# Nanobody interactions with a Methylophaga STAS-domain protein

The target was a putative NTP binding protein from Methylophaga that contains a STAS domain.

Target sequence: MTVSLDDATQRLIVSDVLTFETVAQNLAQSEPLIAELTTINVDLENVEHSDSAGLALLIQWLRMAKQQDKAIYFSNLPTQMQAMAKASGLETLLPQESL

Starting nanobody, numbered sequentially along the chain: QVQLVESGGGSVQAGGSLRLSCAASGVTSSFFGIGWFRQAPGKQREFVAAIFVDIGLPYYADSVKGRFTITRDNAKNTMYLQMDSLKPEDTAVYYCNAQSARSSSSVGGYWGQGTQVTVSS

In silico complex, binder last:
């Protein structure tokens, strides 16, 4: 699992499988990247499989953004993740890409 | 100073049930998840079940879905693992684990000392 900043688009690129075991690692890797951004755009296009751990990671990024008074948006959410968010009543917490 | 103390382990025959407890103490407000791992003799430690604190969602390994139930008592700062329909393959040392976004030891998080579960056929 990796998180990186795409210099051309200034988007956080998330790839691979998100699991309970890797959530803390992803948070630690993303913290310095988020610190450099004024608006946080998270691109999930490269996430192949996800579960409730993936959703939990997105919620933690939402908290980090709120604590730093930064806007955050999510794009290309996997269909499985969207279904889980809807079934869990969390769909409204995940702002989609604004433009 | 975070401490995780497991209890409830023991021996049971296949088909039986056990309930594990994990009591957390110390500064626990930074935890985003708390759960259980297990390690059988000669095998790698594997994930069993967890609860993500902020959203209250349980998360299970495929091997235990439908048989194990994880719950949390927020008032007592205690997590429980109800293990039903136990199989000999569930025999392992079970470890409580807490994950924190603010820990420099975020790889692996905080661990209890473990509790032995033995399921005989």
């Amino acid at each position: 699992m990796t998180v990186s900043l795409d210099d051309a688009t200034q988007r956080l690129i998330v790839s691979d499988v998100l699991t309970f075991e890797t959530v803390a690692q992803n948070l630690a890797q993303s913290e310095p990247l988020i610190a450099e951004l004024t608006t946080i755009n998270v691109d999930l296009e490269n996430v192949e499989h996800s579960d409730s751990a993936g959703l939990a990671l997105l919620i933690q990024w939402l908290r980090m953004a709120k604590q730093q008074d930064k806007a955050i948006y999510f794009s290309n959410l996997p269909t499985q993740m969207q279904a889980m968010a809807k079934a869990s009543g969390l769909e409204t917490l995940l702002p989609q890409e604004s433009l | 100073q975070v401490q995780l103390v497991e209890s409830g382990g023991g021996s049971v025959q296949a088909g039986g049930s056990l309930r594990l407890s994990c009591a957390a103490s110390g500064v626990t407000s930074s935890f985003f998840g708390i759960g259980w791992f297990r390690q059988a003799p000669g095998k790698q430690r594997e994930f069993v079940a967890a609860i993500f604190v902020d959203i209250g969602l349980p998360y299970y390994a495929d091997s235990v879905k439908g048989r194990f139930t994880i719950t949390r008592d927020n008032a007592k700062n205690t997590m429980y693992l109800q293990m039903d329909s136990l199989k000999p393959e569930d025999t392992a040392v079970y470890y409580c684990n807490a994950q924190s976004a603010r820990s420099s030891s975020s790889v692996g998080g905080y661990w209890g000392q473990g509790t032995q579960v033995t399921v005989s056929s």

All structures were computed, and every statement about binding is a prediction from a modelled interface rather than a measurement.

## The aromatic contacts of CDR1 and CDR2

The first variant combined F32W in CDR1 with S100L in CDR3, and the modelled interface deteriorated against the starting design, which remained the reference. Binder F32 had rested on the target's helical residues V23, A24, L27 and Q60, while S100 only grazed target A24. The variant could not be placed reliably. Both side chains had grown, so crowding was a possible cause.

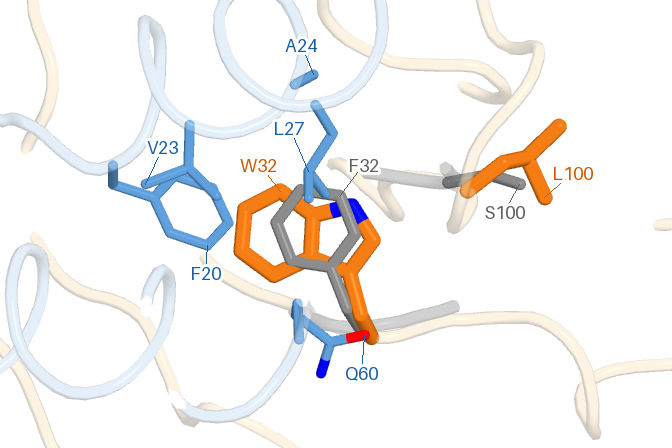
F32W and S100L near target V23, A24, L27 and Q60, with old side chains in gray, new ones in orange and target residues in blue. Only one of the repeated predictions is pictured each time, with dashes for its possible hydrogen bonds; a bond that most other predictions lack is treated as absent in the text.

Together, F52W, Y59R and S106R were computed to be unfavorable. In CDR2, F52 had lain against target F20, S52, A53 and A56, and Y59 had touched target F20 while hydrogen bonding to target D51. CDR3 residue S106 had only brushed the target. Although arginine could in principle pair with D51, no dependable binding mode emerged.

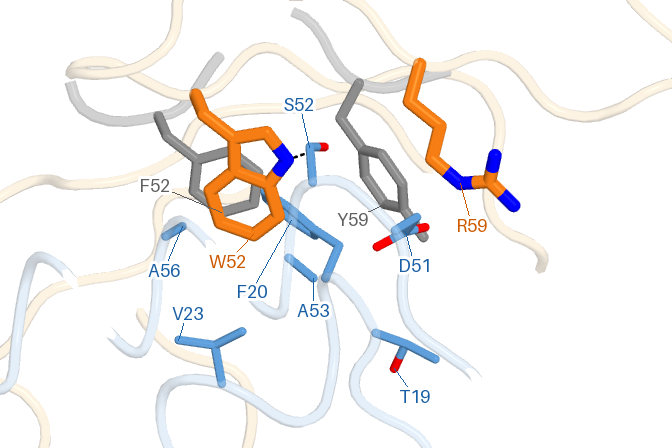
F52W and Y59R near target F20, D51, S52, A53 and A56.

The modelled interface also deteriorated with F32Y and Q99L. These replacements added a hydroxyl beside a largely nonpolar target patch and removed the CDR3 amide that had lain against target F20. The variant's placement was uncertain, and neither replacement could be singled out.

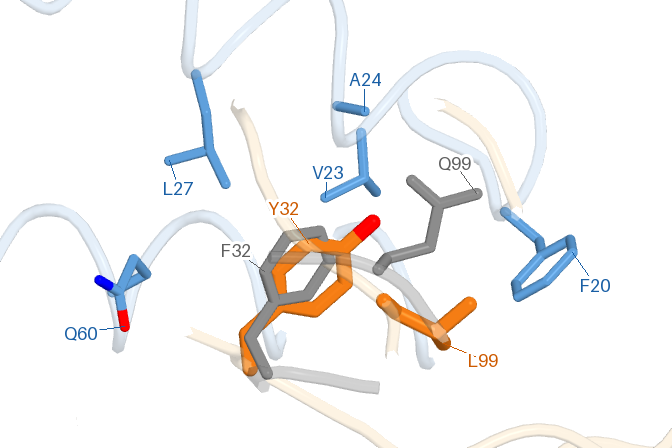
F32Y and Q99L near target F20, V23, A24, L27 and Q60.

## CDR2 and the helix bearing target R63

With D54S, L57F and Y59H, the modelled interface was essentially unchanged, and the starting design stayed the reference. Binder D54 had formed a hydrogen bond to target Q60 and a salt bridge with target R63, whereas serine simply touched target I59. F57 settled against target S88 and L90, where leucine had made little contact. H59 traded the tyrosine's contacts for target S52, and binder F32 lost target A24. The new packing may have offset the lost polar bonds.

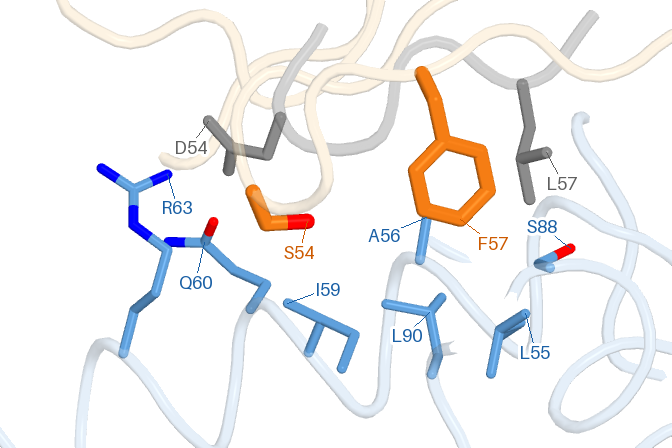
D54S and L57F near target I59, Q60, R63, S88 and L90.

D54E, I55T and Y59N improved the modelled interface, and this variant became the reference. The longer E54 kept the salt bridge with target R63 and lay along both R63 and I59, though the bond to Q60 disappeared. T55 retained target L90 but lost A56. N59 preserved the hydrogen bond to target D51 without the tyrosine's ring. Nearby, binder L57 now rested on target S52, to which the backbone of binder P58 gained a hydrogen bond. This suggested a closer seating of CDR2, attributable only to the group of replacements.

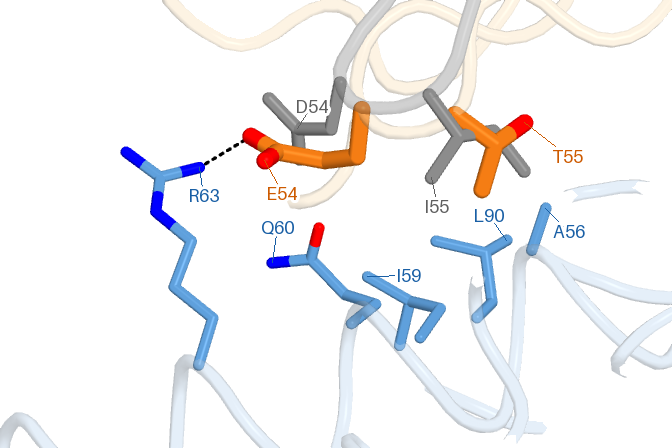
I55T and D54E near target A56, I59, Q60, R63 and L90.

## CDR3 and the surface around target F20 and L27

A101V alone was computed to be neutral and was not retained. Valine made fuller contact with target L27 and Q60, which alanine had only skimmed. The position evidently had room for a branched side chain, but the added contact brought no predicted benefit.

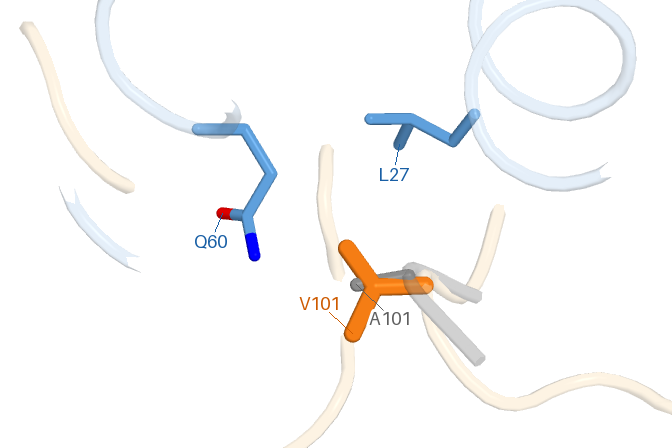
A101V beside target L27 and Q60.

The combination of F32I, A50R and Q99D was computed to be strongly unfavorable. Binder F32 had covered target V23, A24 and L27, and both A50 and Q99 had adjoined target F20. No credible complex was obtained. Placing charges against that nonpolar ring, with a bulky arginine in place of a methyl group, was plausibly costly, as was losing the flat ring at binder position 32.

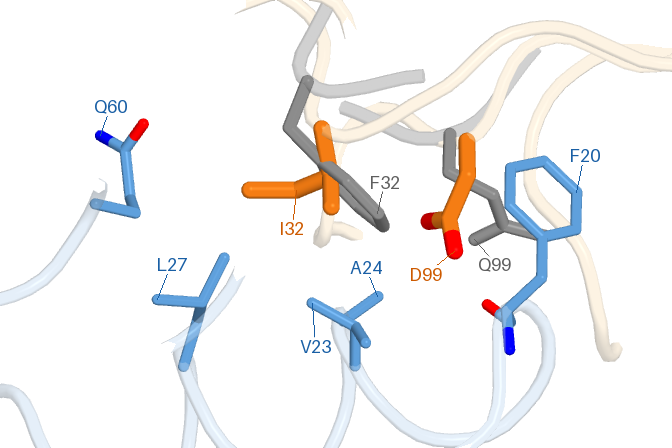
F32I and Q99D, laid onto the earlier design's pose, near target F20, V23, A24 and L27.

## The region around target S52 and A56

The modelled interface improved with L57I and P58T in CDR2, and both were carried forward. In the reference, L57 had contacted target S52, M84 and S88. Isoleucine instead lay against S52, L55 and A56, suggesting that its branched shape suited this helix. T58 kept the backbone hydrogen bond to target S52, which did not require proline. The gain came even though binder F52 lost target S52 and binder T55 lost target L90.

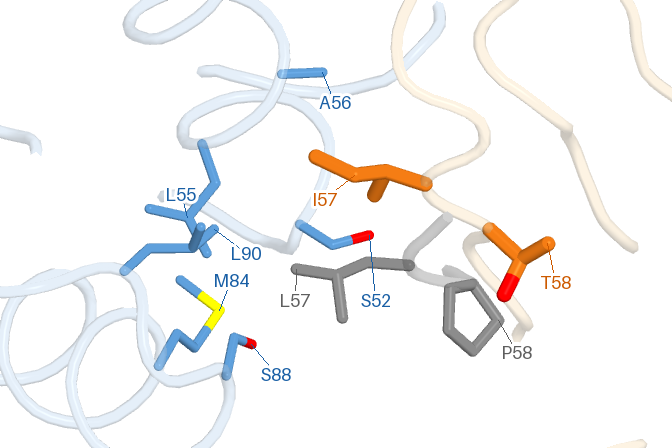
L57I and P58T near target S52, L55, A56, M84 and S88.

When I57M was paired with N97W, the modelled interface deteriorated sharply, leaving no trustworthy arrangement of the chains. Flexible methionine may have fitted target S52, L55 and A56 less well than isoleucine. Alternatively, tryptophan may have been too large at the base of CDR3, where N97 had just reached target F20.

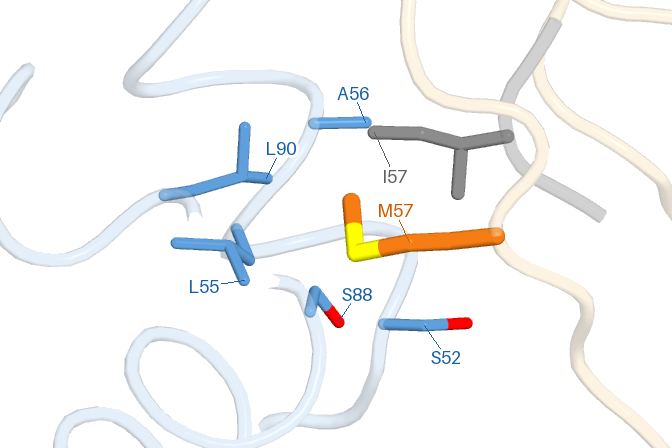
I57M near target S52, L55 and A56.

F32Y with S103K was computed to be highly unfavorable. Tyrosine retained target V23 and L27 but lost the phenylalanine's contacts with A56 and Q60. In CDR3, S103 had rested on target A28, while lysine found no stable partner. Either loss could have mattered, although both variants carrying Y32 had now fared poorly.

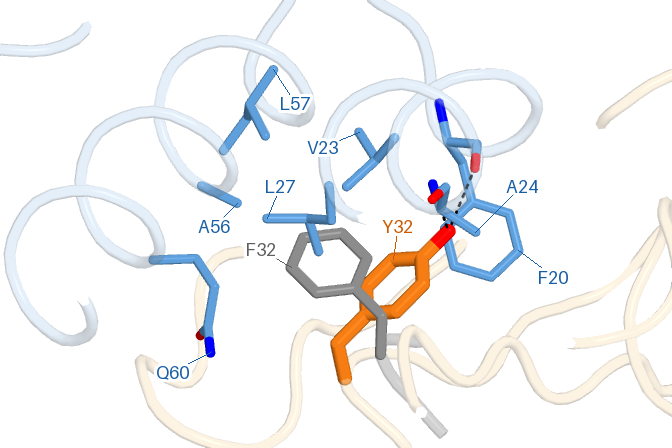
F32Y near target V23, L27, A56 and Q60.

On its own, F52D caused a large deterioration of the modelled interface. The binder's ring had spanned target F20, A53 and A56, and without it the nanobody could not be positioned with confidence. A short, charged aspartate presumably could neither cover this hydrophobic patch nor compensate for being shielded from water.

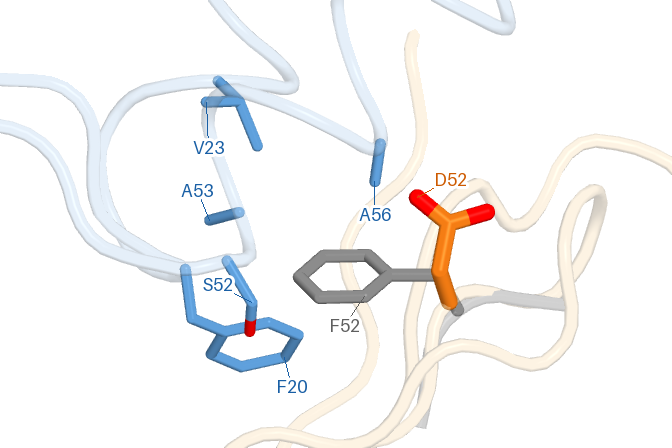
F52D, laid onto the earlier design's pose, near target F20, A53 and A56.

E54G, I57F and Q99L were together computed to be very unfavorable, and the binding mode was unresolved. They removed the charge paired with target R63, the isoleucine against target S52, L55 and A56, and the glutamine beside target F20 and A24. An earlier variant had tolerated F57 and an uncharged residue 54, so the cause may have lain in L99, glycine's flexibility or the altered CDR2 context.

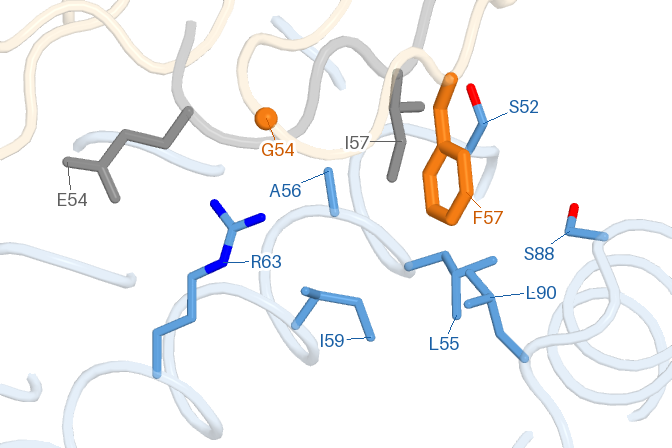
I57F and E54G near target S52, L55, A56 and R63.

The single replacement T55V improved the modelled interface and gave a new reference. Threonine had been touching target I59, and valine reached A56 and Q60 as well. Because the side chains are similar in shape, exchanging a hydroxyl for a methyl probably provided a better match to this largely nonpolar helix face.

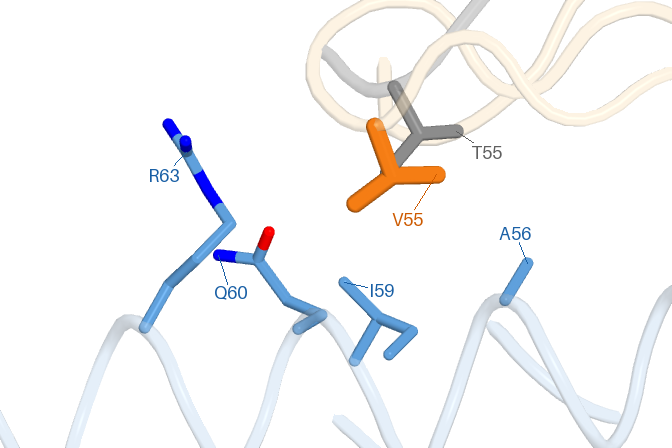
T55V beside target A56, I59 and Q60.

## CDR3 and the loop bearing target E21

Q99R with S104G was computed to be favorable, and both replacements entered the reference. Glutamine had contacted target F20, whereas arginine lay along both F20 and E21 and hydrogen bonded to the E21 backbone. Its length and hydrogen-bond donors appeared to suit this loop, although no salt bridge was modelled. Binder F32 also gained contact with target A24. Residue 104 had no persistent target contact before or after, but an effect on CDR3 conformation remained possible.

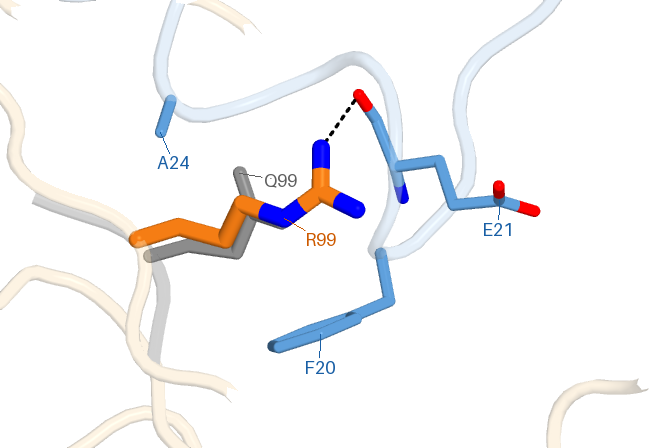
Q99R near target F20, E21 and A24.

The reversion R99Q, accompanied by G109N, made the modelled interface deteriorate. Glutamine touched target F20 and A24 but lost the interactions with E21, and residue 109 still made no lasting contact. Binder V107 gained target A24 and Q25, while binder V55 lost target Q60. The added CDR3 contacts apparently did not make up for the losses.

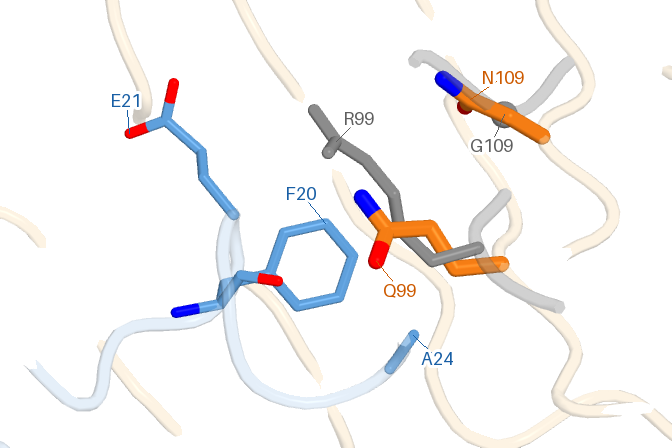
R99Q and G109N, with target F20, E21 and A24.

R99Q combined with S100E was likewise computed to be unfavorable. Q99 retained only target F20, and E100 met target A24 as lightly as serine had. Both reversions kept G104 and lost the bond to target E21, which supported a role for arginine, although each included a second replacement.

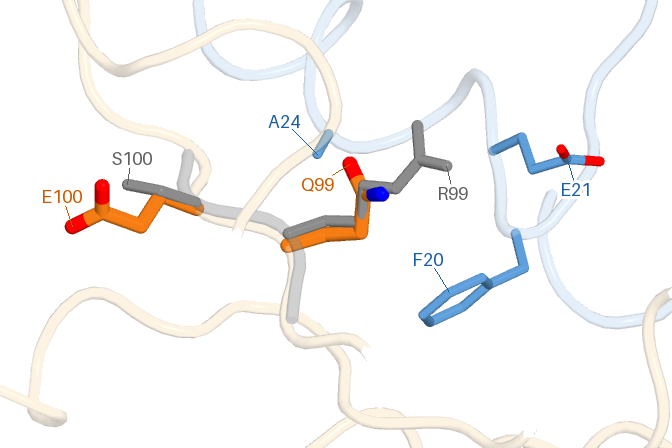
R99Q and S100E near target F20, E21 and A24.

With F32L and I57H, the modelled interface deteriorated markedly and no reliable complex was predicted. Binder F32 had bridged target V23, A24, L27, A56 and Q60, a span that leucine may have been unable to cover. Histidine also introduced a polar ring where I57 had met target S52, L55 and A56.

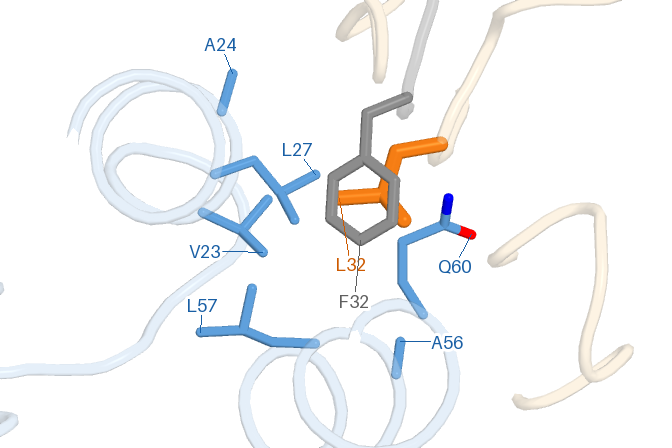
F32L near target V23, A24, L27, A56 and Q60.

## The assembled interface

The best design was the reference established by Q99R and S104G. It differed from the start by D54E, I55V, L57I, P58T, Y59N, Q99R and S104G, and its interface was confidently modelled and computed to be far more favorable.

Final nanobody: QVQLVESGGGSVQAGGSLRLSCAASGVTSSFFGIGWFRQAPGKQREFVAAIFVEVGITNYADSVKGRFTITRDNAKNTMYLQMDSLKPEDTAVYYCNARSARSGSSVGGYWGQGTQVTVSS

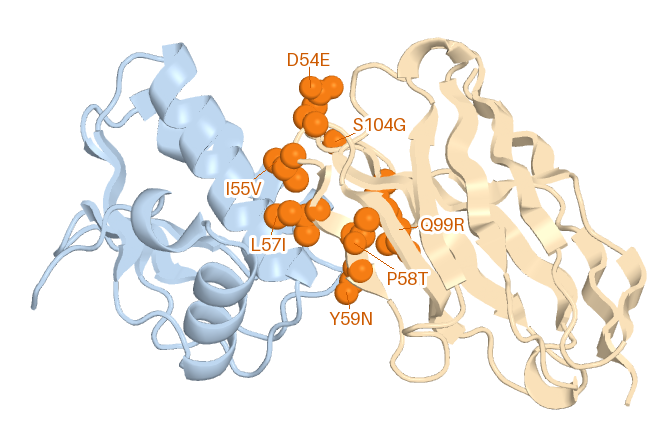
The final complex, with the target in pale blue, the binder in pale orange and side chains differing from the start as orange spheres.

The predictions favored a hydrophobic core built on binder F32, across target V23, A24, L27, A56 and Q60, and binder F52, against target F20, V23, A53 and A56. The unchanged framework residues F37 and F47, together with A50, surrounded target F20. Along the helix from target S52 to Q60, the models preferred the compact, branched binder residues V55 and I57.

At the margins, the favored design paired binder E54 with target R63, bonded binder R99 to the target E21 backbone, and engaged target S52 through the T58 backbone and N59, whose earlier partner had been target D51. Among the retained replacements, only valine at position 55 was tested alone.

The predictions argued most directly against aspartate at binder position 52. Every variant that replaced F32, or put leucine or aspartate at position 99, was also unfavorable, as were those with bulky residues at positions 50 or 97, though always alongside other changes. Overall, the models favored keeping both central phenylalanines and refining the fit and polar bonds around them.